The binding site on this c-type cytochrome from Hyphomicrobiales poses a mixed chemical problem. A loop rich in prolines and other nonpolar residues lies beside charged and polar side chains, so a binder must cover an oily surface while giving polar groups partners to replace the water they lose.

Target sequence: MTIVFSDVKTILDRIIGDWEVEHGRAPQLSTHSDNFGWSNRAQLLNSTARGRRLIQPEFVGSADASEANLIRVLTNGLPFVPRMPAGGPFLSDEEILTIKTWIESGAPE

Starting design, an 85-residue minibinder: QYLTMRFKAPNYREGRVHEYEYAFPADTPEEVIEEAAKEIKEYILEENEDLSEEAYEKLEKELDKILKERMEELRREMEEYRRRQ

Backbone model:
């Protein structure tokens, strides 16, 4: 039916869990930013990393949702940010599409 | 309009090889490419914390070689892209 925030949270929680299993340690995702994470919808939508919004507001509800930084780093990375999670394992194309579709549809609760 | 730079590098802290993937706009200025190479090297070195000085220097030299080769390949791909315009 409609992709909701809990669907996105489940995907993100899973890949971090898989990363922890493969790497034998917790990832360094939270640096010193108070506004980074996906505990709830508001936190994810307001998240920044290295001074950049993960989901720029202009892409929420937009056909250009694939341009959001979060989608870019999950897919290929950016010049200064490796494809995430760094070192793998990575999300499947289906999982990335799910998150992209959530953003495109307005990032509903 | 985006070109992918993909490479493998050792992670001596974990005893395995990591795969890295970065994406660059096809019109990325040369100074940004040079800055990115430096930042990527520093990022990977930070992932390898607690290495001996000898292991750190070895990794740094390996990364210099890997990134030099990959950035040259990226530049060639950008040049090819421009020729098709």
């Amino acid at each position: 039916m409609t992709i909701v925030f809990s669907d996105v949270k489940t995907i993100l929680d899973r890949i971090i869990g898989d990363w922890e299993v493969e790497h034998g340690r917790a990832p360094q995702l939270s640096t010193h930013s108070d506004n980074f994470g996906w505990s709830n919808r508001a936190q994810l939508l307001n998240s920044t990393a290295r001074g950049r919004r993960l989901i720029q507001p202009e892409f929420v509800g937009s056909a250009d949702a694939s341009e959001a930084n979060l989608i870019r780093v999950l897919t290929n990375g950016l010049p200064f940010v490796p494809r995430m999670p760094a070192g793998g394992p990575f999300l499947s194309d289906e999982e990335i599409l799910t998150i992209k579709t959530w953003i495109e549809s307005g990032a509903p609760e | 309009q985006y070109l992918t730079m993909r490479f493998k590098a050792p992670n001596y802290r974990e005893g395995r090889v990591h795969e890295y993937e970065y994406a660059f706009p096809a019109d990325t200025p040369e100074e940004v490419i040079e800055e990115a190479a430096k930042e990527i090297k520093e990022y990977i070195l930070e992932e390898n914390e607690d290495l001996s000085e000898e292991a750190y220097e070895k990794l740094e030299k390996e990364l210099d070689k890997i990134l030099k080769e990959r950035m040259e390949e990226l530049r060639r791909e950008m040049e090819e892209y421009r020729r098709r315009q």

Every structure and every effect on binding described here comes from computation, not from experiment. Each mutant is made from, and compared with, the current lead, initially the starting design.

## Mutant 1

Is F24Y predicted to make the binder bind the target better?

Prediction: Yes, far better, and it becomes the current lead. On the binder's second strand, Phe24 rests against target Pro79. Tyrosine keeps that contact and adds a hydrogen bond to the proline's backbone, which probably explains the gain.

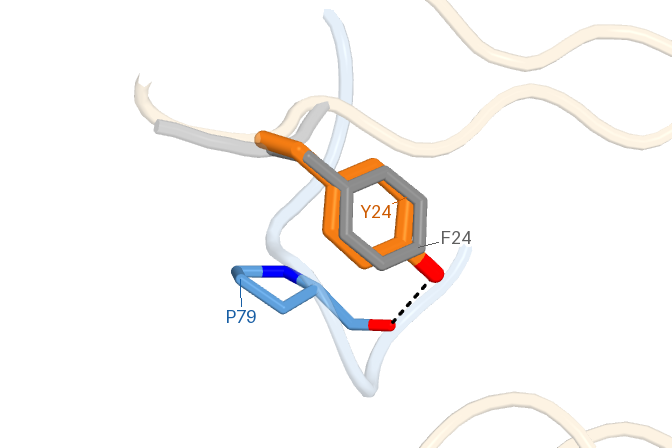
F24Y beside target Pro79; close-ups show old side chains in gray, new ones in orange and target residues in blue. These views use one predicted model apiece and draw its polar contacts as dashes; only those that persist from model to model count as bonds in the text.

## Mutant 2

How does A36P fare against the current lead?

Prediction: It fares far worse, with no reliable binding arrangement. Ala36, in the binder's first helix, lies against target Phe80. Proline lacks the backbone NH that a helix needs and may distort this supporting surface.

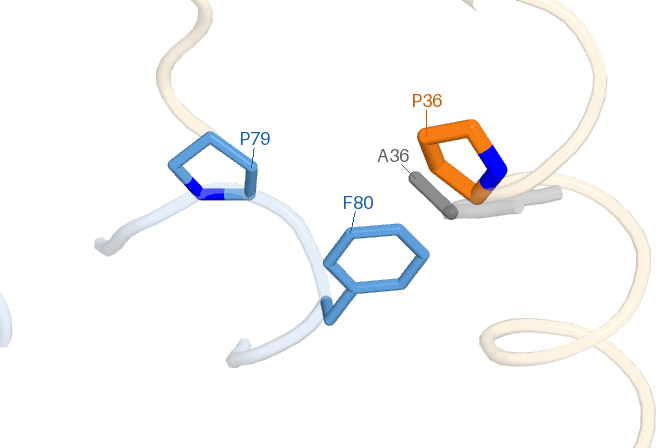
A36P with target Pro79 and Phe80.

## Mutant 3

Which direction does predicted binding move with Y22F?

Prediction: It stays about flat, so the lead keeps Tyr22. Either ring on the second strand covers target Phe80, Val81 and Pro82, suggesting that the hydroxyl is dispensable. Elsewhere, binder Glu46 gains a salt bridge to target Arg50, while binder Glu21 loses its hydrogen bond to target Asn76.

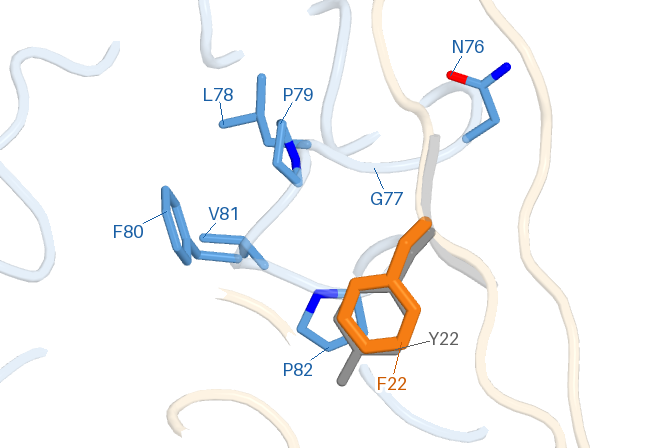
Y22F with target residues Asn76 through Pro82.

## Mutant 4

Is E14K+A23V+E39R expected to improve, impair or maintain binding?

Prediction: It likely impairs binding severely, and no dependable complex emerges. In the lead, the binder's loop residue Glu14 pairs with target His23 and Arg25, strand residue Ala23 meets target Asn76, and helix residue Glu39 meets target Phe80. Charge reversal or added bulk could be responsible.

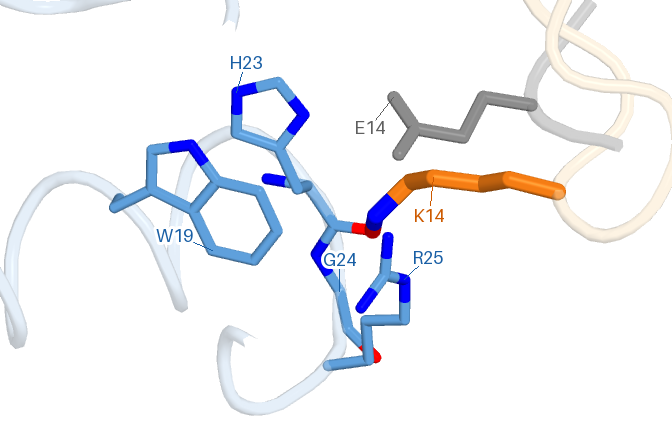
E14K with target Trp19, His23, Gly24 and Arg25.

## Mutant 5

Should V17E+E21Q+A23S bind less or more avidly in the model?

Prediction: More avidly, and all three second-strand substitutions enter the lead. Binder Gln21 gives up glutamate's salt bridge to target Arg83 but keeps the backbone pairing with it. It also adds a hydrogen bond to the backbone of target Asn76, plausibly because an amide can donate where a carboxylate cannot. Binder Ser23 meets Asn76 as alanine did, and position 17 has no lasting contact before or after. The credit cannot be divided.

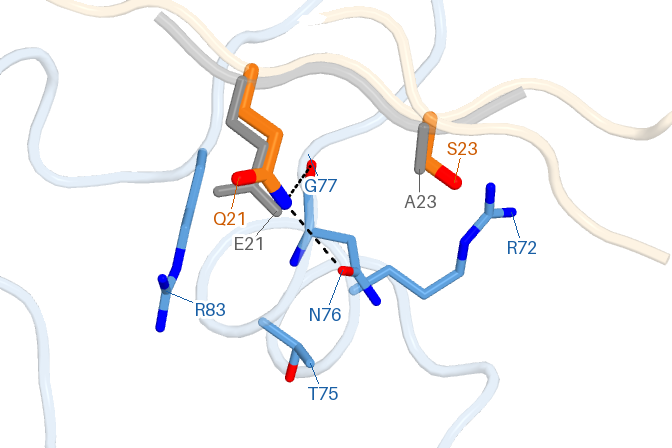
E21Q+A23S with target Arg72, Asn76 and Arg83.

## Mutant 6

What does Y2M+E14N+R16E do to predicted affinity?

Prediction: It reduces it sharply, and the binder shifts position. On the first strand, Tyr2 touches target Glu67 and Arg72, whereas methionine meets target Pro79. Binder Asn14 loses glutamate's links to target His23 and Arg25. On the second strand, Glu16 puts a like charge beside target Glu22, where arginine formed a salt bridge. Any of these changes could contribute.

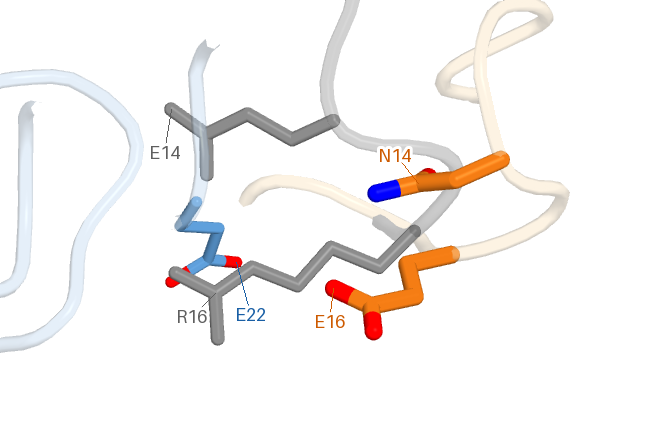
E14N+R16E near target Glu22, with the old binder laid onto the new pose.

## Mutant 7

Does Y43H give better computed binding?

Prediction: No, it binds worse. Tyr43, on the binder's first helix, sits against target Pro82, while histidine only grazes target Arg50. The smaller, more polar ring seems a poorer cover for the proline.

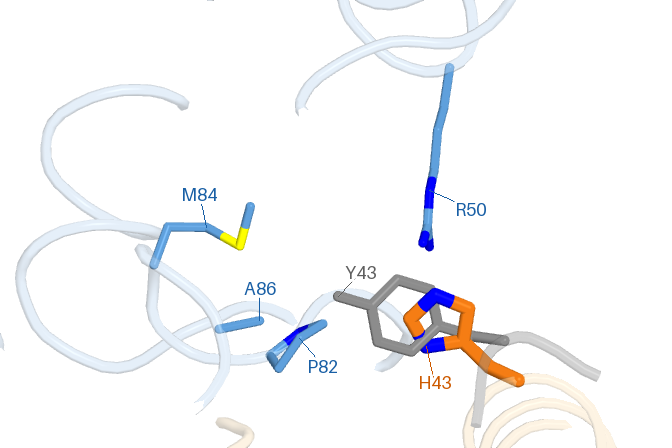
Y43H with target Arg50, Pro82, Met84 and Ala86.

## Mutant 8

How does H18G compare with the current lead?

Prediction: It fares worse. His18, on the binder's second strand, only brushes target His23 and Gly87, and glycine still brushes Gly87. That small difference explains little. Glycine may loosen the strand, and the hydrogen bonds from binder Tyr2 to target Glu67 and from binder Gln21 to the target backbone do disappear.

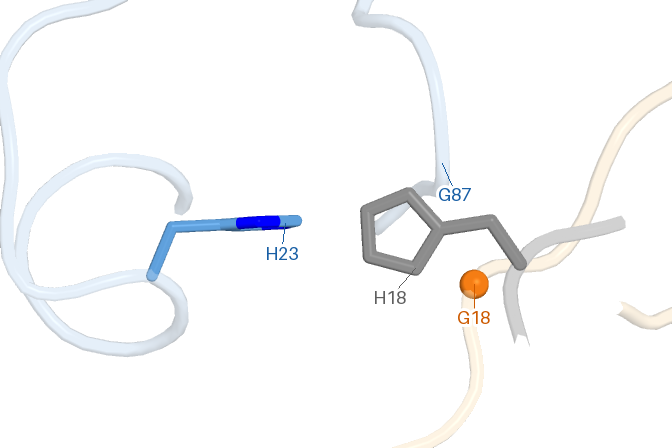
H18G with target His23 and Gly87.

## Mutant 9

Which way does modelled binding go with T28I?

Prediction: It hardly moves, and the substitution is not kept. Thr28, in a binder loop, has no persistent target contact, while isoleucine reaches target Pro79. An extra nonpolar contact evidently need not bring a gain.

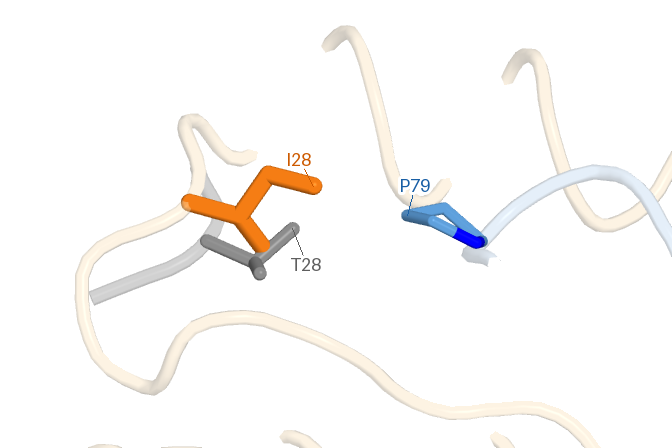
T28I with target Pro79.

## Mutant 10

Would H18S+Y22V+S23T be expected to improve, impair or maintain binding?

Prediction: It likely impairs binding greatly, leaving no trustworthy placement. On the binder's second strand, Ser18 replaces a lightly engaged histidine, Val22 removes the ring covering target Phe80 through Pro82, and Thr23 adds a branch beside target Asn76. The lost ring is a plausible cause, but is not tested alone.

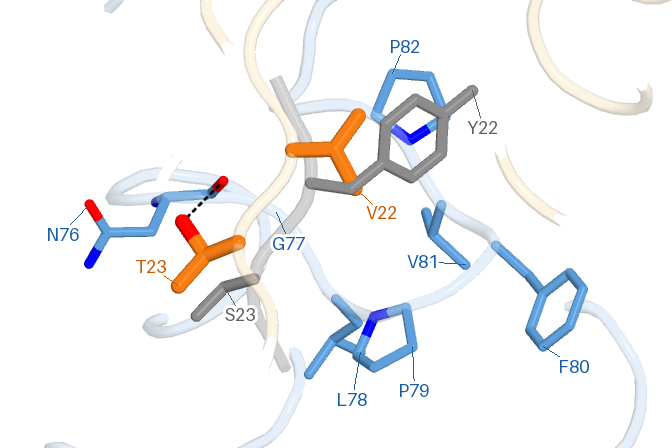
Y22V+S23T with target residues Asn76 through Pro82.

## Mutant 11

Is Y2L+R13H+E47A predicted to bind less or more avidly?

Prediction: Less avidly. Binder Leu2 cannot make tyrosine's hydrogen bond to target Glu67 and scarcely reaches target Arg72. In the binder's loop, His13 removes a like charge near target Arg25 but also the contact with it. On the helix, Ala47 drops faint contacts with target Arg25 and Ala86. Together, the losses seem to outweigh any relief from repulsion.

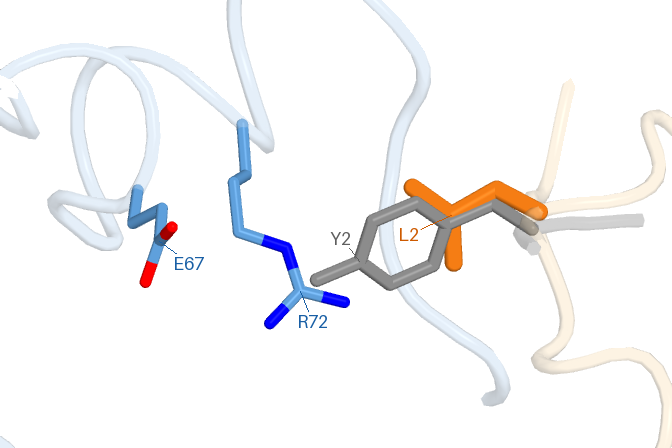
Y2L with target Glu67 and Arg72.

## Mutant 12

What happens to computed affinity with S23L?

Prediction: It falls steeply. Like serine, binder Leu23 touches target Asn76, but binder Tyr2 loses target Glu67 and Arg72, and binder Arg13 loses target Arg25. Leucine may be too bulky to let the strand settle, which would also fit the poor showing of the mutants carrying valine or threonine here.

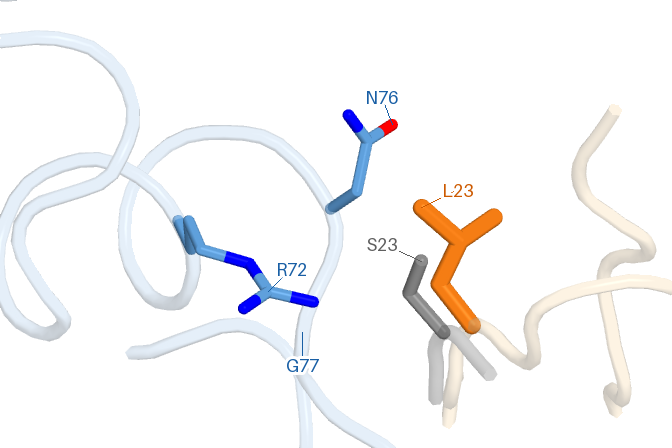
S23L with target Arg72, Asn76 and Gly77.

## Mutant 13

Is E14K on its own predicted to bind better?

Prediction: No, it binds worse. Binder Lys14 still touches target His23 but loses glutamate's hydrogen bond to it and the salt bridge to target Arg25. This patch appears to prefer an acid. The drop is milder than in mutant 4, suggesting that the other substitutions there add harm.

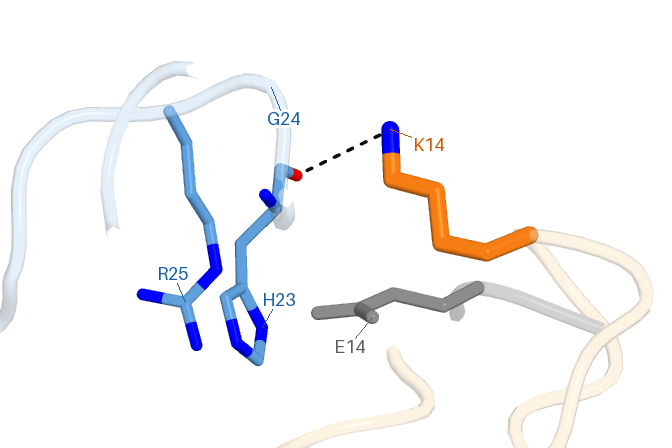
E14K with target His23, Gly24 and Arg25.

## Mutant 14

How does Y24R fare against the target?

Prediction: Far worse than the current lead, with no credible docking. Binder Tyr24 both packs against target Pro79 and bonds to its backbone. Arginine can donate hydrogen bonds, but its flexible, charged chain is probably a poor stand-in for the ring.

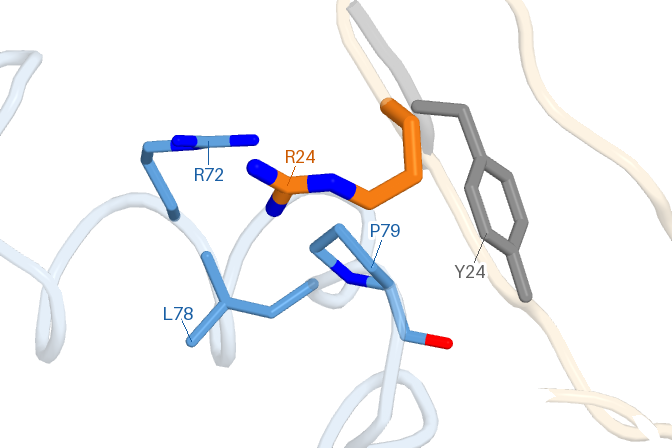
Y24R laid onto the earlier design's pose, with target Arg72, Leu78 and Pro79.

## Mutant 15

In which direction does Y22W+E35Y+E47Y move predicted binding?

Prediction: Far downward, and the binder's placement becomes uncertain. In the lead, binder Tyr22 and helix residue Glu35 both touch target Phe80, while binder Glu47 skims target Arg25 and Ala86. Larger rings might crowd the target's loop, but no single substitution can be blamed.

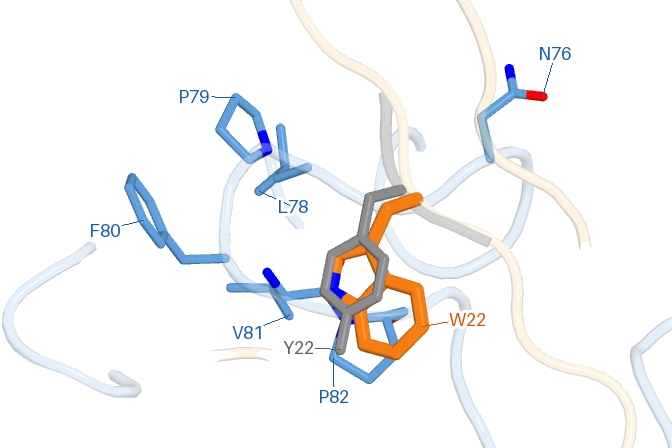
Y22W with target Asn76 and Leu78 through Pro82.

## Mutant 16

Does the model expect Y43I to improve, impair or maintain binding?

Prediction: It likely impairs binding heavily. Binder Ile43 loses tyrosine's contact with target Pro82 and finds no stable replacement, and hydrogen bonds to target His23 and the Asn76 backbone vanish too. Taken with the histidine result, this suggests that tyrosine's reach and shape matter more than nonpolar character alone.

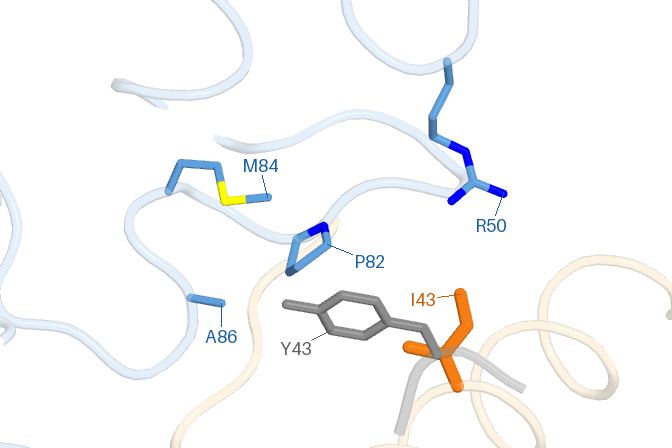
Y43I with target Arg50, Pro82, Met84 and Ala86.

## Mutant 17

Is Q21E+E39R+Y43A modelled to bind less or more avidly?

Prediction: Less avidly. Binder Glu21 regains the salt bridge to target Arg83 but forfeits its hydrogen bond to the backbone of target Asn76. Binder Arg39 touches target Phe80 as glutamate did, and binder Ala43 leaves target Pro82. The result fits the other replacements of Tyr43, though the causes are entangled.

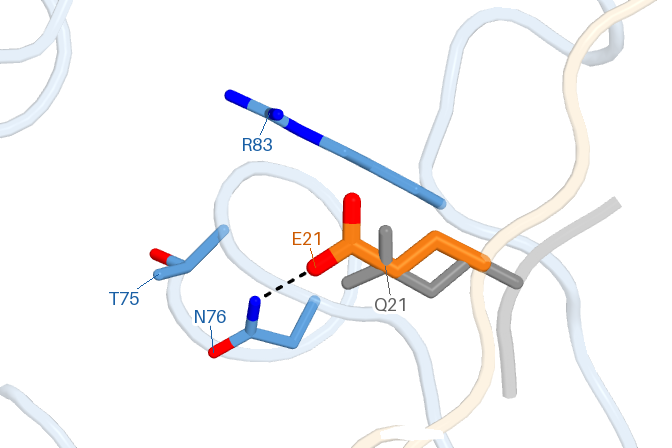
Q21E with target Thr75, Asn76 and Arg83.

## Mutant 18

What does Y20L do to expected affinity?

Prediction: It raises it, and this mutant becomes the current lead. On the binder's second strand, Tyr20 makes only glancing contact with target Pro82, whereas leucine packs against it. The compact, branched side chain presumably fits this side of the proline better.

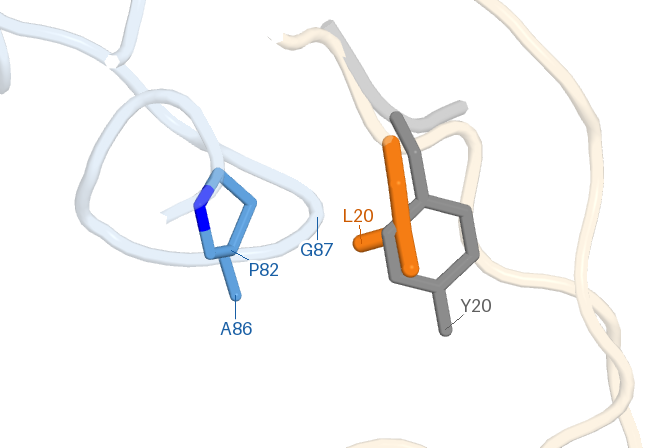
Y20L with target Pro82, Ala86 and Gly87.

## What the target wants

The best design overall carries V17E+Y20L+E21Q+A23S+F24Y. Its modelled interface is confident, and it is predicted to bind far better than the starting design.

Final sequence: QYLTMRFKAPNYREGREHELQYSYPADTPEEVIEEAAKEIKEYILEENEDLSEEAYEKLEKELDKILKERMEELRREMEEYRRRQ

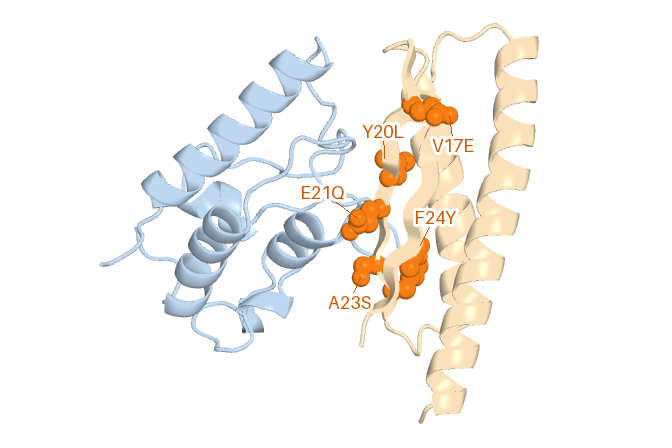
The final complex, with the target in pale blue, the binder in pale orange and side chains that differ from the start as orange spheres.

The predictions favor close nonpolar cover for the target's loop from Pro79 to Pro82. On the binder, that means leucine at 20, tyrosine or phenylalanine at 22, tyrosine at 43, and a tyrosine at 24 that also bonds to the target backbone. The binder's first helix supports this by lying against target Phe80.

Beside that patch, they favor a small residue at binder position 23 and, less certainly because it arrives with other substitutions, glutamine at 21 facing target Asn76. Binder Glu14 suits target His23 and Arg25. Binder Tyr2 and Arg16 appear worth keeping for target Glu67 and Glu22, though they are only replaced in combinations.

The predictions weigh against proline at binder position 36, glycine at 18, bulk at 23, positive charge at 14 or 24, and trading Tyr43 for a smaller side chain.